The target is a DUF4325 domain-containing protein from Cyanophyceae.

Target sequence: MNVNVLTSSPAKSSDNNSIAIVIQEAIGKSRGLWEHEGQKIYDLMAPAFKSGKKVILSFEGLENITWSFVTKSVGQLYQWFPEEEIEAKLTLADIPPDQVEFIEEVVETKKAYLQDPEQFKKPMSDEELERLRQKNPGNPWLEMAGIFKDDPLFDDMLAYIEEYRRELDAELEEYDRQLDAEAEGK

Starting binder sequence: GREEVLEEVRNYLQKVAELVDDPQDSQIINYIMDETIEYANKKKLSPKQVEILLEFIKKLTEKILNQ

The two are predicted to dock like this:
Amino acid sequence: MNVNVLTSSPAKSSDNNSIAIVIQEAIGKSRGLWEHEGQKIYDLMAPAFKSGKKVILSFEGLENITWSFVTKSVGQLYQWFPEEEIEAKLTLADIPPDQVEFIEEVVETKKAYLQDPEQFKKPMSDEELERLRQKNPGNPWLEMAGIFKDDPLFDDMLAYIEEYRRELDAELEEYDRQLDAEAEGK
Amino acid sequence: GREEVLEEVRNYLQKVAELVDDPQDSQIINYIMDETIEYANKKKLSPKQVEILLEFIKKLTEKILNQ
């Protein structure tokens, strides 16, 4: 990873040439940061890059740093901005020393994916999947994976599918009631 | 037949894996694809039963993608 990484905090200030983003403060929590939270951080960084500013992204106070959060925040920059610009303008600060290697691995994996997506079409093994579950307990794709692990009879799978449909229909009906109530409250 | 509907499962999930633009998620989605096809073959599901699985997979996928 060629971005600037600081293990101690520089003075965190915003001015005309730079912006400081403290992840915990920007998101409002220190744990449970996944893809959605990563996108929020990306959305703060991208306008600053587009306006030519440097960005200091601080990991201060985070209790857990997830693969999907790093991919969707820092990794996503490589999809839309030149690597040389990212390396010149982005500083990652306050990363716990034992997490630096993890963050570097996530970023390098995203860069490798963007260069050659075909290498990443090979499905992972059951062992690899289980390792990811231990590291990423809230990833919704991992919750979807393995729904056939107990080798269910199709009638049992069908019952599960029908229960899911009823739950989804109930959610959609509640959403529609909320929209109707808002319109009537005028 | 079954093989035609299984190809629809494969094509759909391959497109989802490309869409998410995340290498780890793409590999998980490919795992989901393979386990679905394996289950359908192991249980010798009819084409209609595979269509039911495909529609379920689509609903789960769309919910995740729209979060």

Every structure and binding effect described here is a computed prediction, and none has been measured.

The first design carries S26G/Q49E, and its predicted affinity is lower than that of the starting binder. In the binder's third helix, Q49 rests against target F154, whereas E49 lies along I161 and Y164 and forms a salt bridge with R165. Position 26, in the second helix, makes no lasting contact with either side chain. Leaving F154 may be costly, or glycine may loosen the helix, but the swaps are not tested apart. The starting binder remains the running best.

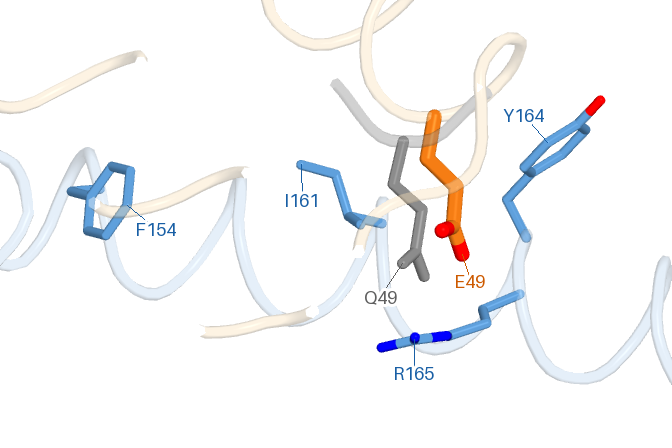
Q49E beside target F154, I161, Y164 and R165, with the old side chain in gray, the new one in orange and target residues in blue. Throughout, dashed lines are the polar contacts of just the one model drawn; the discussion ignores those that don't recur across predictions.

Q27K/Y31K/L45M is expected to reduce affinity. In the second helix, binder Y31 lies against target M124, L129 and A145 and hydrogen-bonds to D126. Lysine makes a salt bridge with D126 and a hydrogen bond to the M124 backbone, but loses A145. K27 trades target M124 for F120 and a salt bridge with E128, while loop residue 45 stays on F154. The new charge pairs evidently do not offset what is lost, and the swaps are dropped.

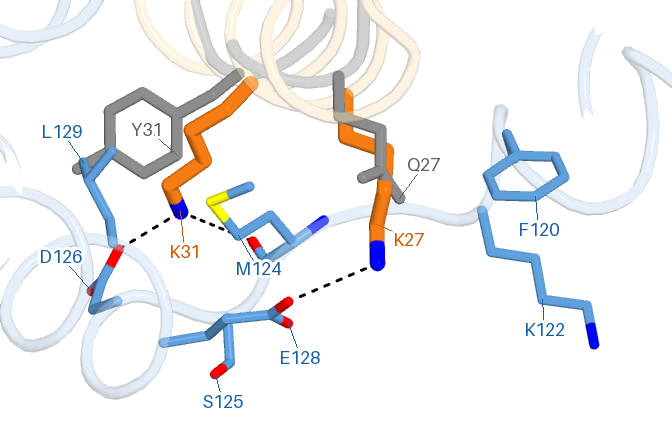
Y31K and Q27K among target F120, M124, D126, E128 and L129.

With P23R/L60F, predicted affinity is essentially unchanged. P23, at the start of the binder's second helix, touches target T109, K110, Y113 and F120, of which arginine retains only F120. In the third helix, F60 keeps the leucine's contacts with M144 and Y164 and adds W141 and E143. A loss at one site may cancel a gain at the other, or both may matter little. Neither swap is kept.

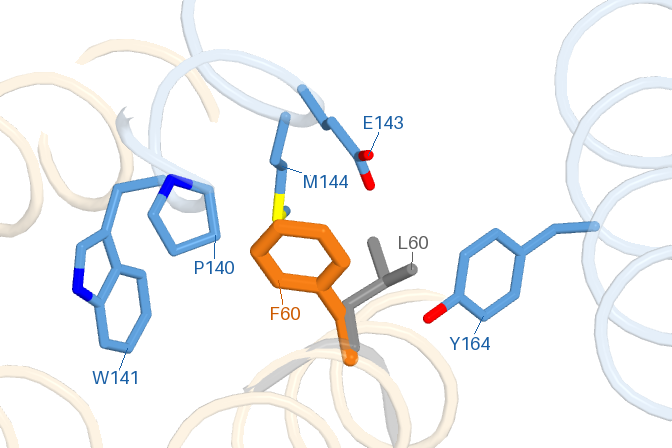
L60F near target W141, E143, M144 and Y164, with the old binder laid onto the new pose.

Y31K on its own gives a lower predicted affinity. The lysine again pairs with target D126 and bonds to the M124 backbone, but now misses both L129 and A145. This isolated swap suggests that a salt bridge is a poor substitute for the tyrosine ring, which covers a nonpolar patch while its hydroxyl serves the aspartate. Y31 stays.

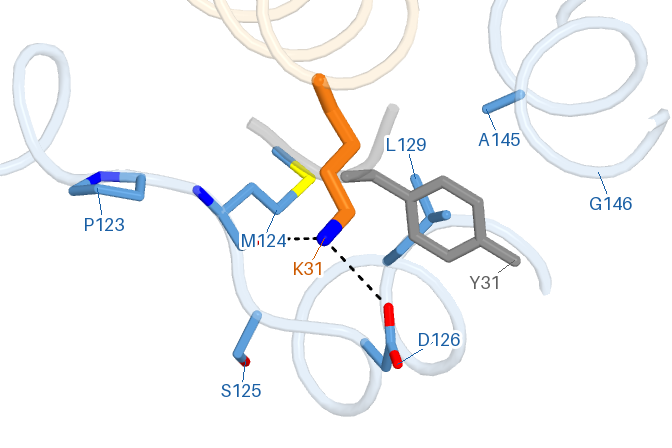
Y31K with target M124, D126, L129 and A145.

Q24L/Q27K/D34Q, all in the second helix, is expected to enhance affinity. L24 keeps the glutamine's contacts with target W67 and L132 and adds N136, bringing a fully nonpolar side chain to largely nonpolar neighbors. K27 shifts from M124 to F120, and nearby binder N30 gains a hydrogen bond to the F120 backbone and a contact with K121. Position 34 stays clear of the target, though losing its charge may suit this acidic partner. The three swaps share the credit, and the design becomes the running best.

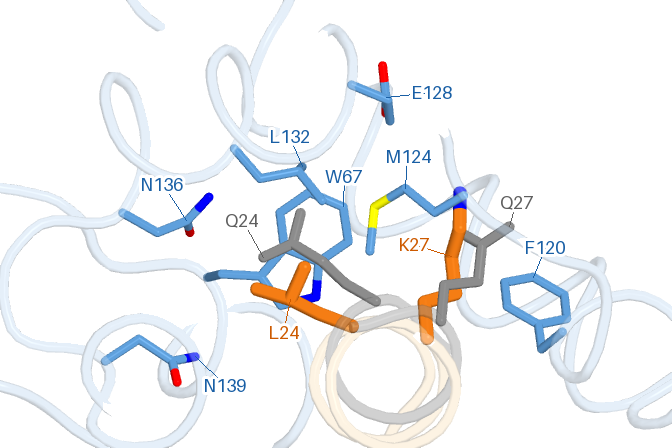
Q24L and Q27K near target W67, F120, M124, L132 and N136.

Predicted affinity is much lower with D25M/I29M, which is discarded. Binder D25 hydrogen-bonds to target N139 and touches W141, whereas methionine lies between W67 and W141 without that bond. One helical turn along, M29 meets W141 as isoleucine does, but binder V20 loses the tryptophan. The likely costs are the missing polar anchor and a looser fit of flexible side chains around W141.

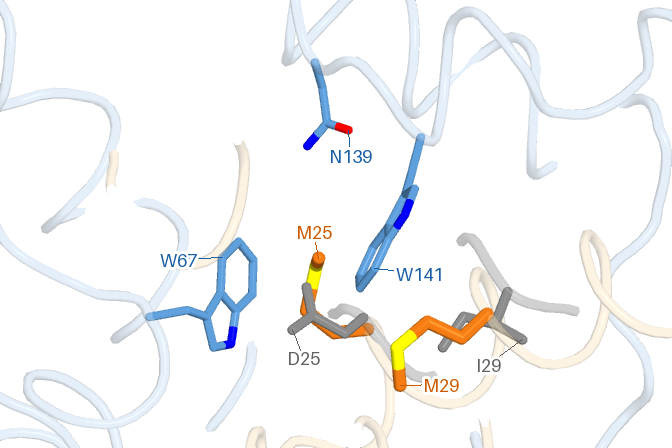
D25M and I29M with target W67, N139 and W141.

The next design, E35M/L60M, is expected to reduce affinity sharply. Binder E35, midway along the second helix, hydrogen-bonds to the backbone of target G146 and touches F148, and methionine keeps only F148. M60 holds on to M144 but exchanges Y164 for I147. Binder Y39 also loses F148 and P152. A nonpolar residue may sit badly beside exposed target backbone, although the swap at 60 could contribute. The running best is unchanged.

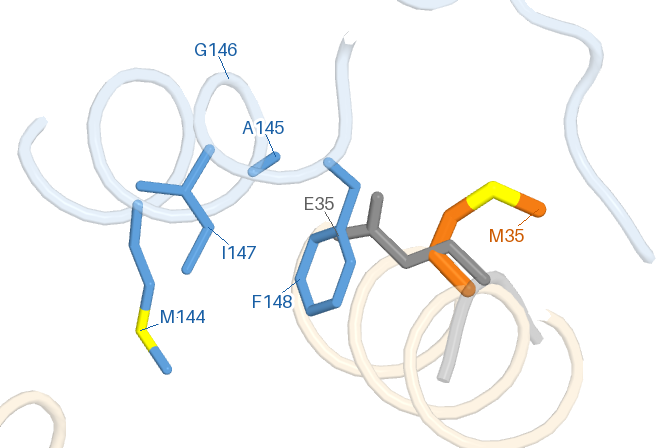
E35M beside target A145, G146, I147 and F148.

For N30E/E35W, predicted affinity is far lower, and neither swap is retained. Binder N30 bonds to the backbone of target F120 and touches K121, but glutamate settles against neither. W35 reaches F148 alone, and binder P23 loses K110 and F120. Added negative charge at 30 and a bulky ring at 35 are both plausible causes.

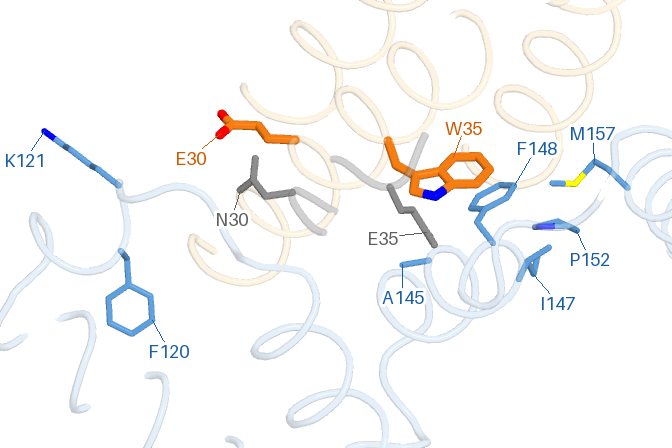
E35W and N30E with target F120, K121, A145 and F148.

D22V/E35L/K59R is also expected to reduce affinity greatly and is set aside. Before the swaps, binder D22 in the first loop only grazes target W67 and T71, K59 in the third helix only grazes Y164 and L168, and E35 meets G146 and F148. The variant cannot be placed reliably on the target, so no new contacts explain the result. It does share a hydrophobic residue at 35 with the previous two designs.

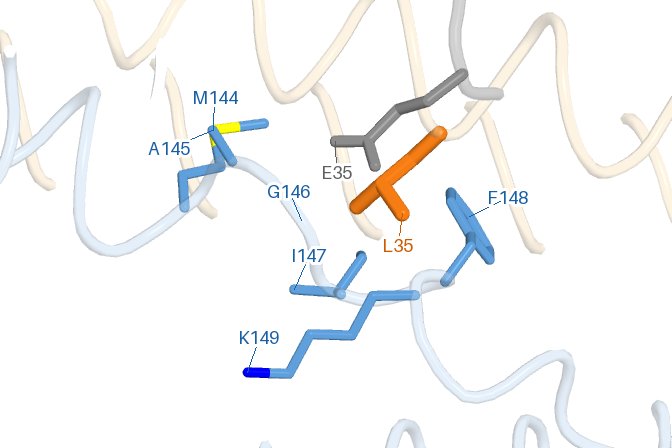
E35L near target G146, I147 and F148, with the variant laid onto the earlier design's pose.

V16H/N30D/I32V leaves predicted affinity much lower. In the binder's first helix, V16 touches target W141, a contact that histidine fails to maintain, and V20 loses it too. D30 merely brushes F120 and K121, without the asparagine's backbone bond. V32 still meets M144 and A145, with less bulk than isoleucine. Thinner nonpolar cover around W141 and M144 may be responsible, as may another acid at 30. The swaps go no further.

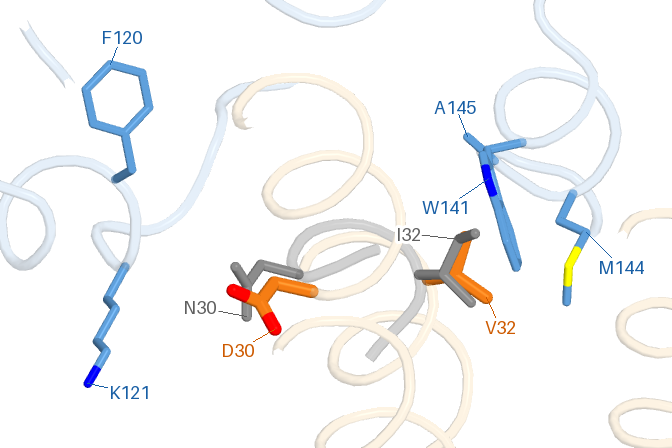
I32V and N30D with target F120, K121, W141, M144 and A145.

N30Y alone raises predicted affinity. Tyrosine gives up the hydrogen bond to the target F120 backbone and keeps the contact with K121, while binder Y39 gains M157 and T61 gains M144. That hydrogen bond is therefore dispensable. The ring probably offers the long lysine side chain a broader surface than asparagine or either acid does. This design is the new running best.

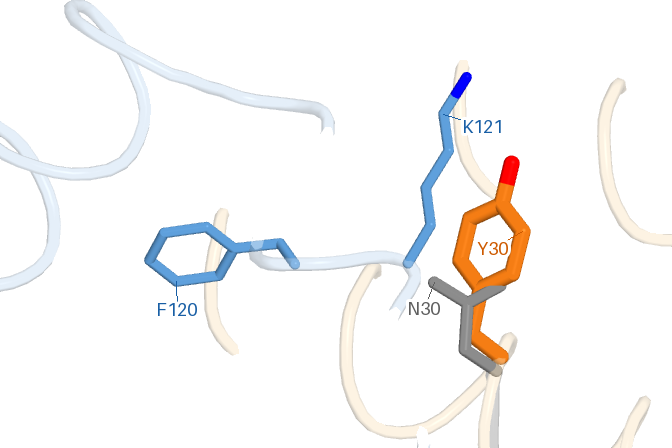
N30Y beside target F120 and K121.

With S26K/E35Q, predicted affinity is higher, and both swaps join the running best. Binder K26 reaches target Y113, where serine had no regular partner, and D22 gains hydrogen bonds to W67 and T71. Q35 keeps F148 but loses the bond to G146, so that loss alone is unlikely to explain the results with methionine, tryptophan and leucine. Glutamine may suit the site by staying polar while shedding charge near target D126, though its share of the gain is unknown.

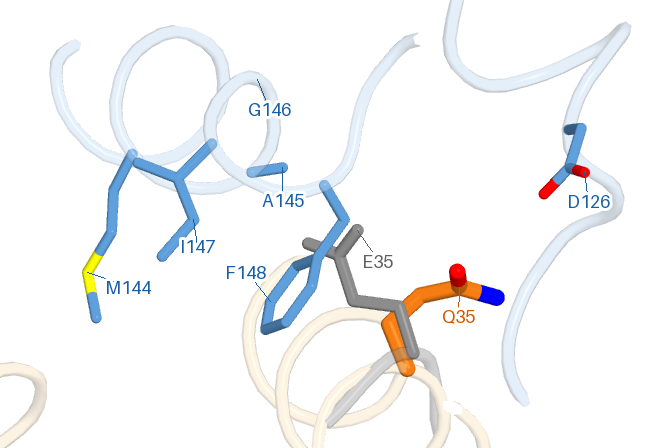
E35Q with target D126, G146 and F148.

D25N/Q35K/Y39K makes no clear difference to predicted affinity and is not adopted. Binder N25 preserves the hydrogen bond to target N139 and the W141 contact, suggesting that this position needs a polar group more than a charge. K35 keeps F148 and forms a salt bridge with D126. Late in the second helix, K39 pairs with D151 and still touches F154, but gives up the tyrosine's backbone bonds and its contacts with F148, P152 and M157. Charge pairing may roughly balance the lost ring.

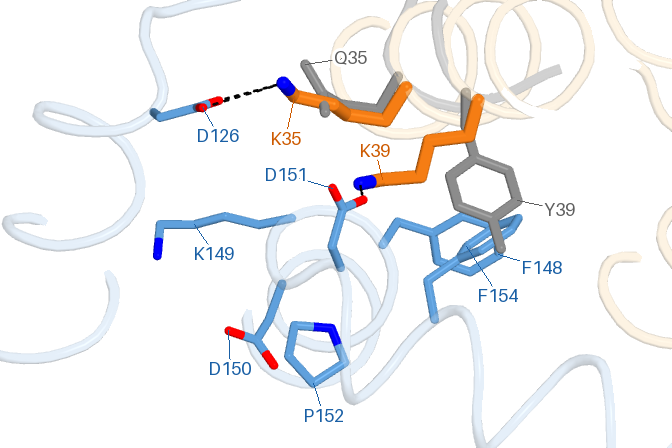
Y39K and Q35K among target D126, F148, D151, P152 and F154.

Predicted affinity stays about level with I57V. Both side chains reach from the binder's third helix to target M144, and no other contact changes, so the extra carbon of isoleucine seems to add little. The running best keeps I57.

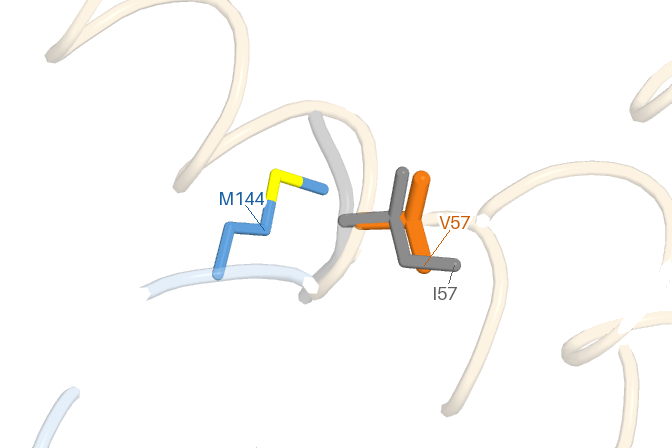
I57V against target M144.

K27V/K42R/Q49L is expected to reduce affinity substantially and is not carried forward. In the running best, binder K27 hydrogen-bonds to the backbone of target Q119 and K122. Valine retains the contacts with F120 and M124 but has no side-chain donor. R42, at the end of the second helix, loses the lysine's salt bridge with D151 despite having the same charge, and L49 loses F154. Each swap removes an interaction, so any of them could account for the drop.

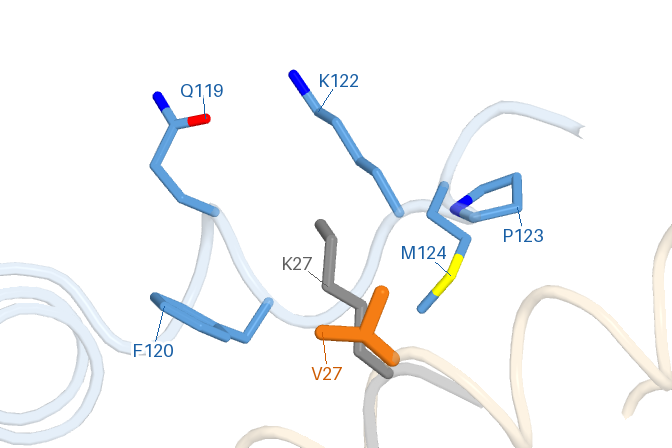
K27V with target Q119, F120, K122 and M124.

L24E by itself makes predicted affinity far lower, and L24 stays. Binder E24 still touches target W67 and adds L132, so lost contact is not the explanation. More likely, a carboxylate pays heavily for leaving water to sit between these hydrophobic residues, where neutral glutamine and leucine are both accommodated.

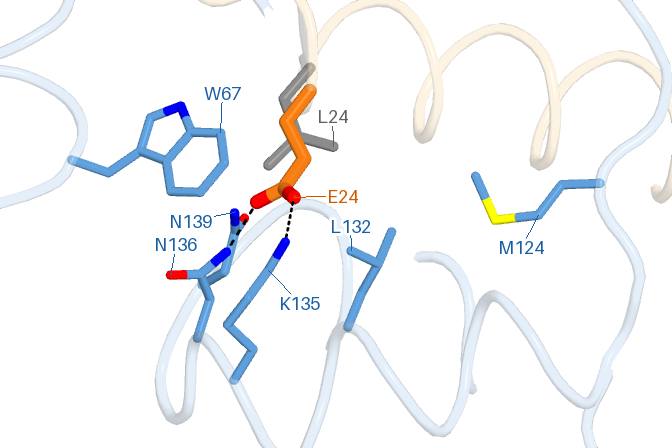
L24E near target W67, L132 and N136.

The best design overall carries Q24L/S26K/Q27K/N30Y/D34Q/E35Q. Its predicted affinity is far higher than that of the starting binder, and its interface is modelled with confidence.

Final binder sequence: GREEVLEEVRNYLQKVAELVDDPLDKKIIYYIMQQTIEYANKKKLSPKQVEILLEFIKKLTEKILNQ

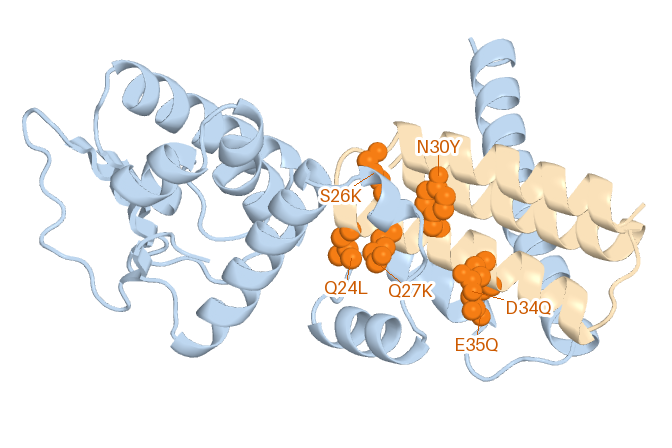
The whole final complex, with the target in pale blue, the binder in pale orange and the side chains that differ from the start as orange spheres.

For this target, the predictions favor a broad nonpolar face with well-placed polar groups at its edges. Binder V16, V20, I28, I29, I32, I57, L60, I64 and L65 cover the region around target W141 and M144, and F56 meets I147, Y160, I161 and Y164. Much of this face is never varied, though valine is tolerated at 57. Single swaps give the firmest guidance: leucine over glutamate at 24 beside target W67, tyrosine over asparagine at 30 against K121, and tyrosine over lysine at 31 across M124, L129 and A145.

Combined swaps more tentatively favor a small hydrogen-bonding residue at binder position 25 for target N139, lysines at 26, 27 and 42 for Y113, the Q119 and K122 backbone and D151 respectively, a polar residue such as glutamine at 35 beside F148, and glutamine at 49 against F154. The changes to avoid are acids at 24 or 30, hydrophobic residues at 25 or 35, and loss of cover over target W141. A new salt bridge is no assurance of higher predicted affinity, especially when it replaces a well-seated aromatic ring.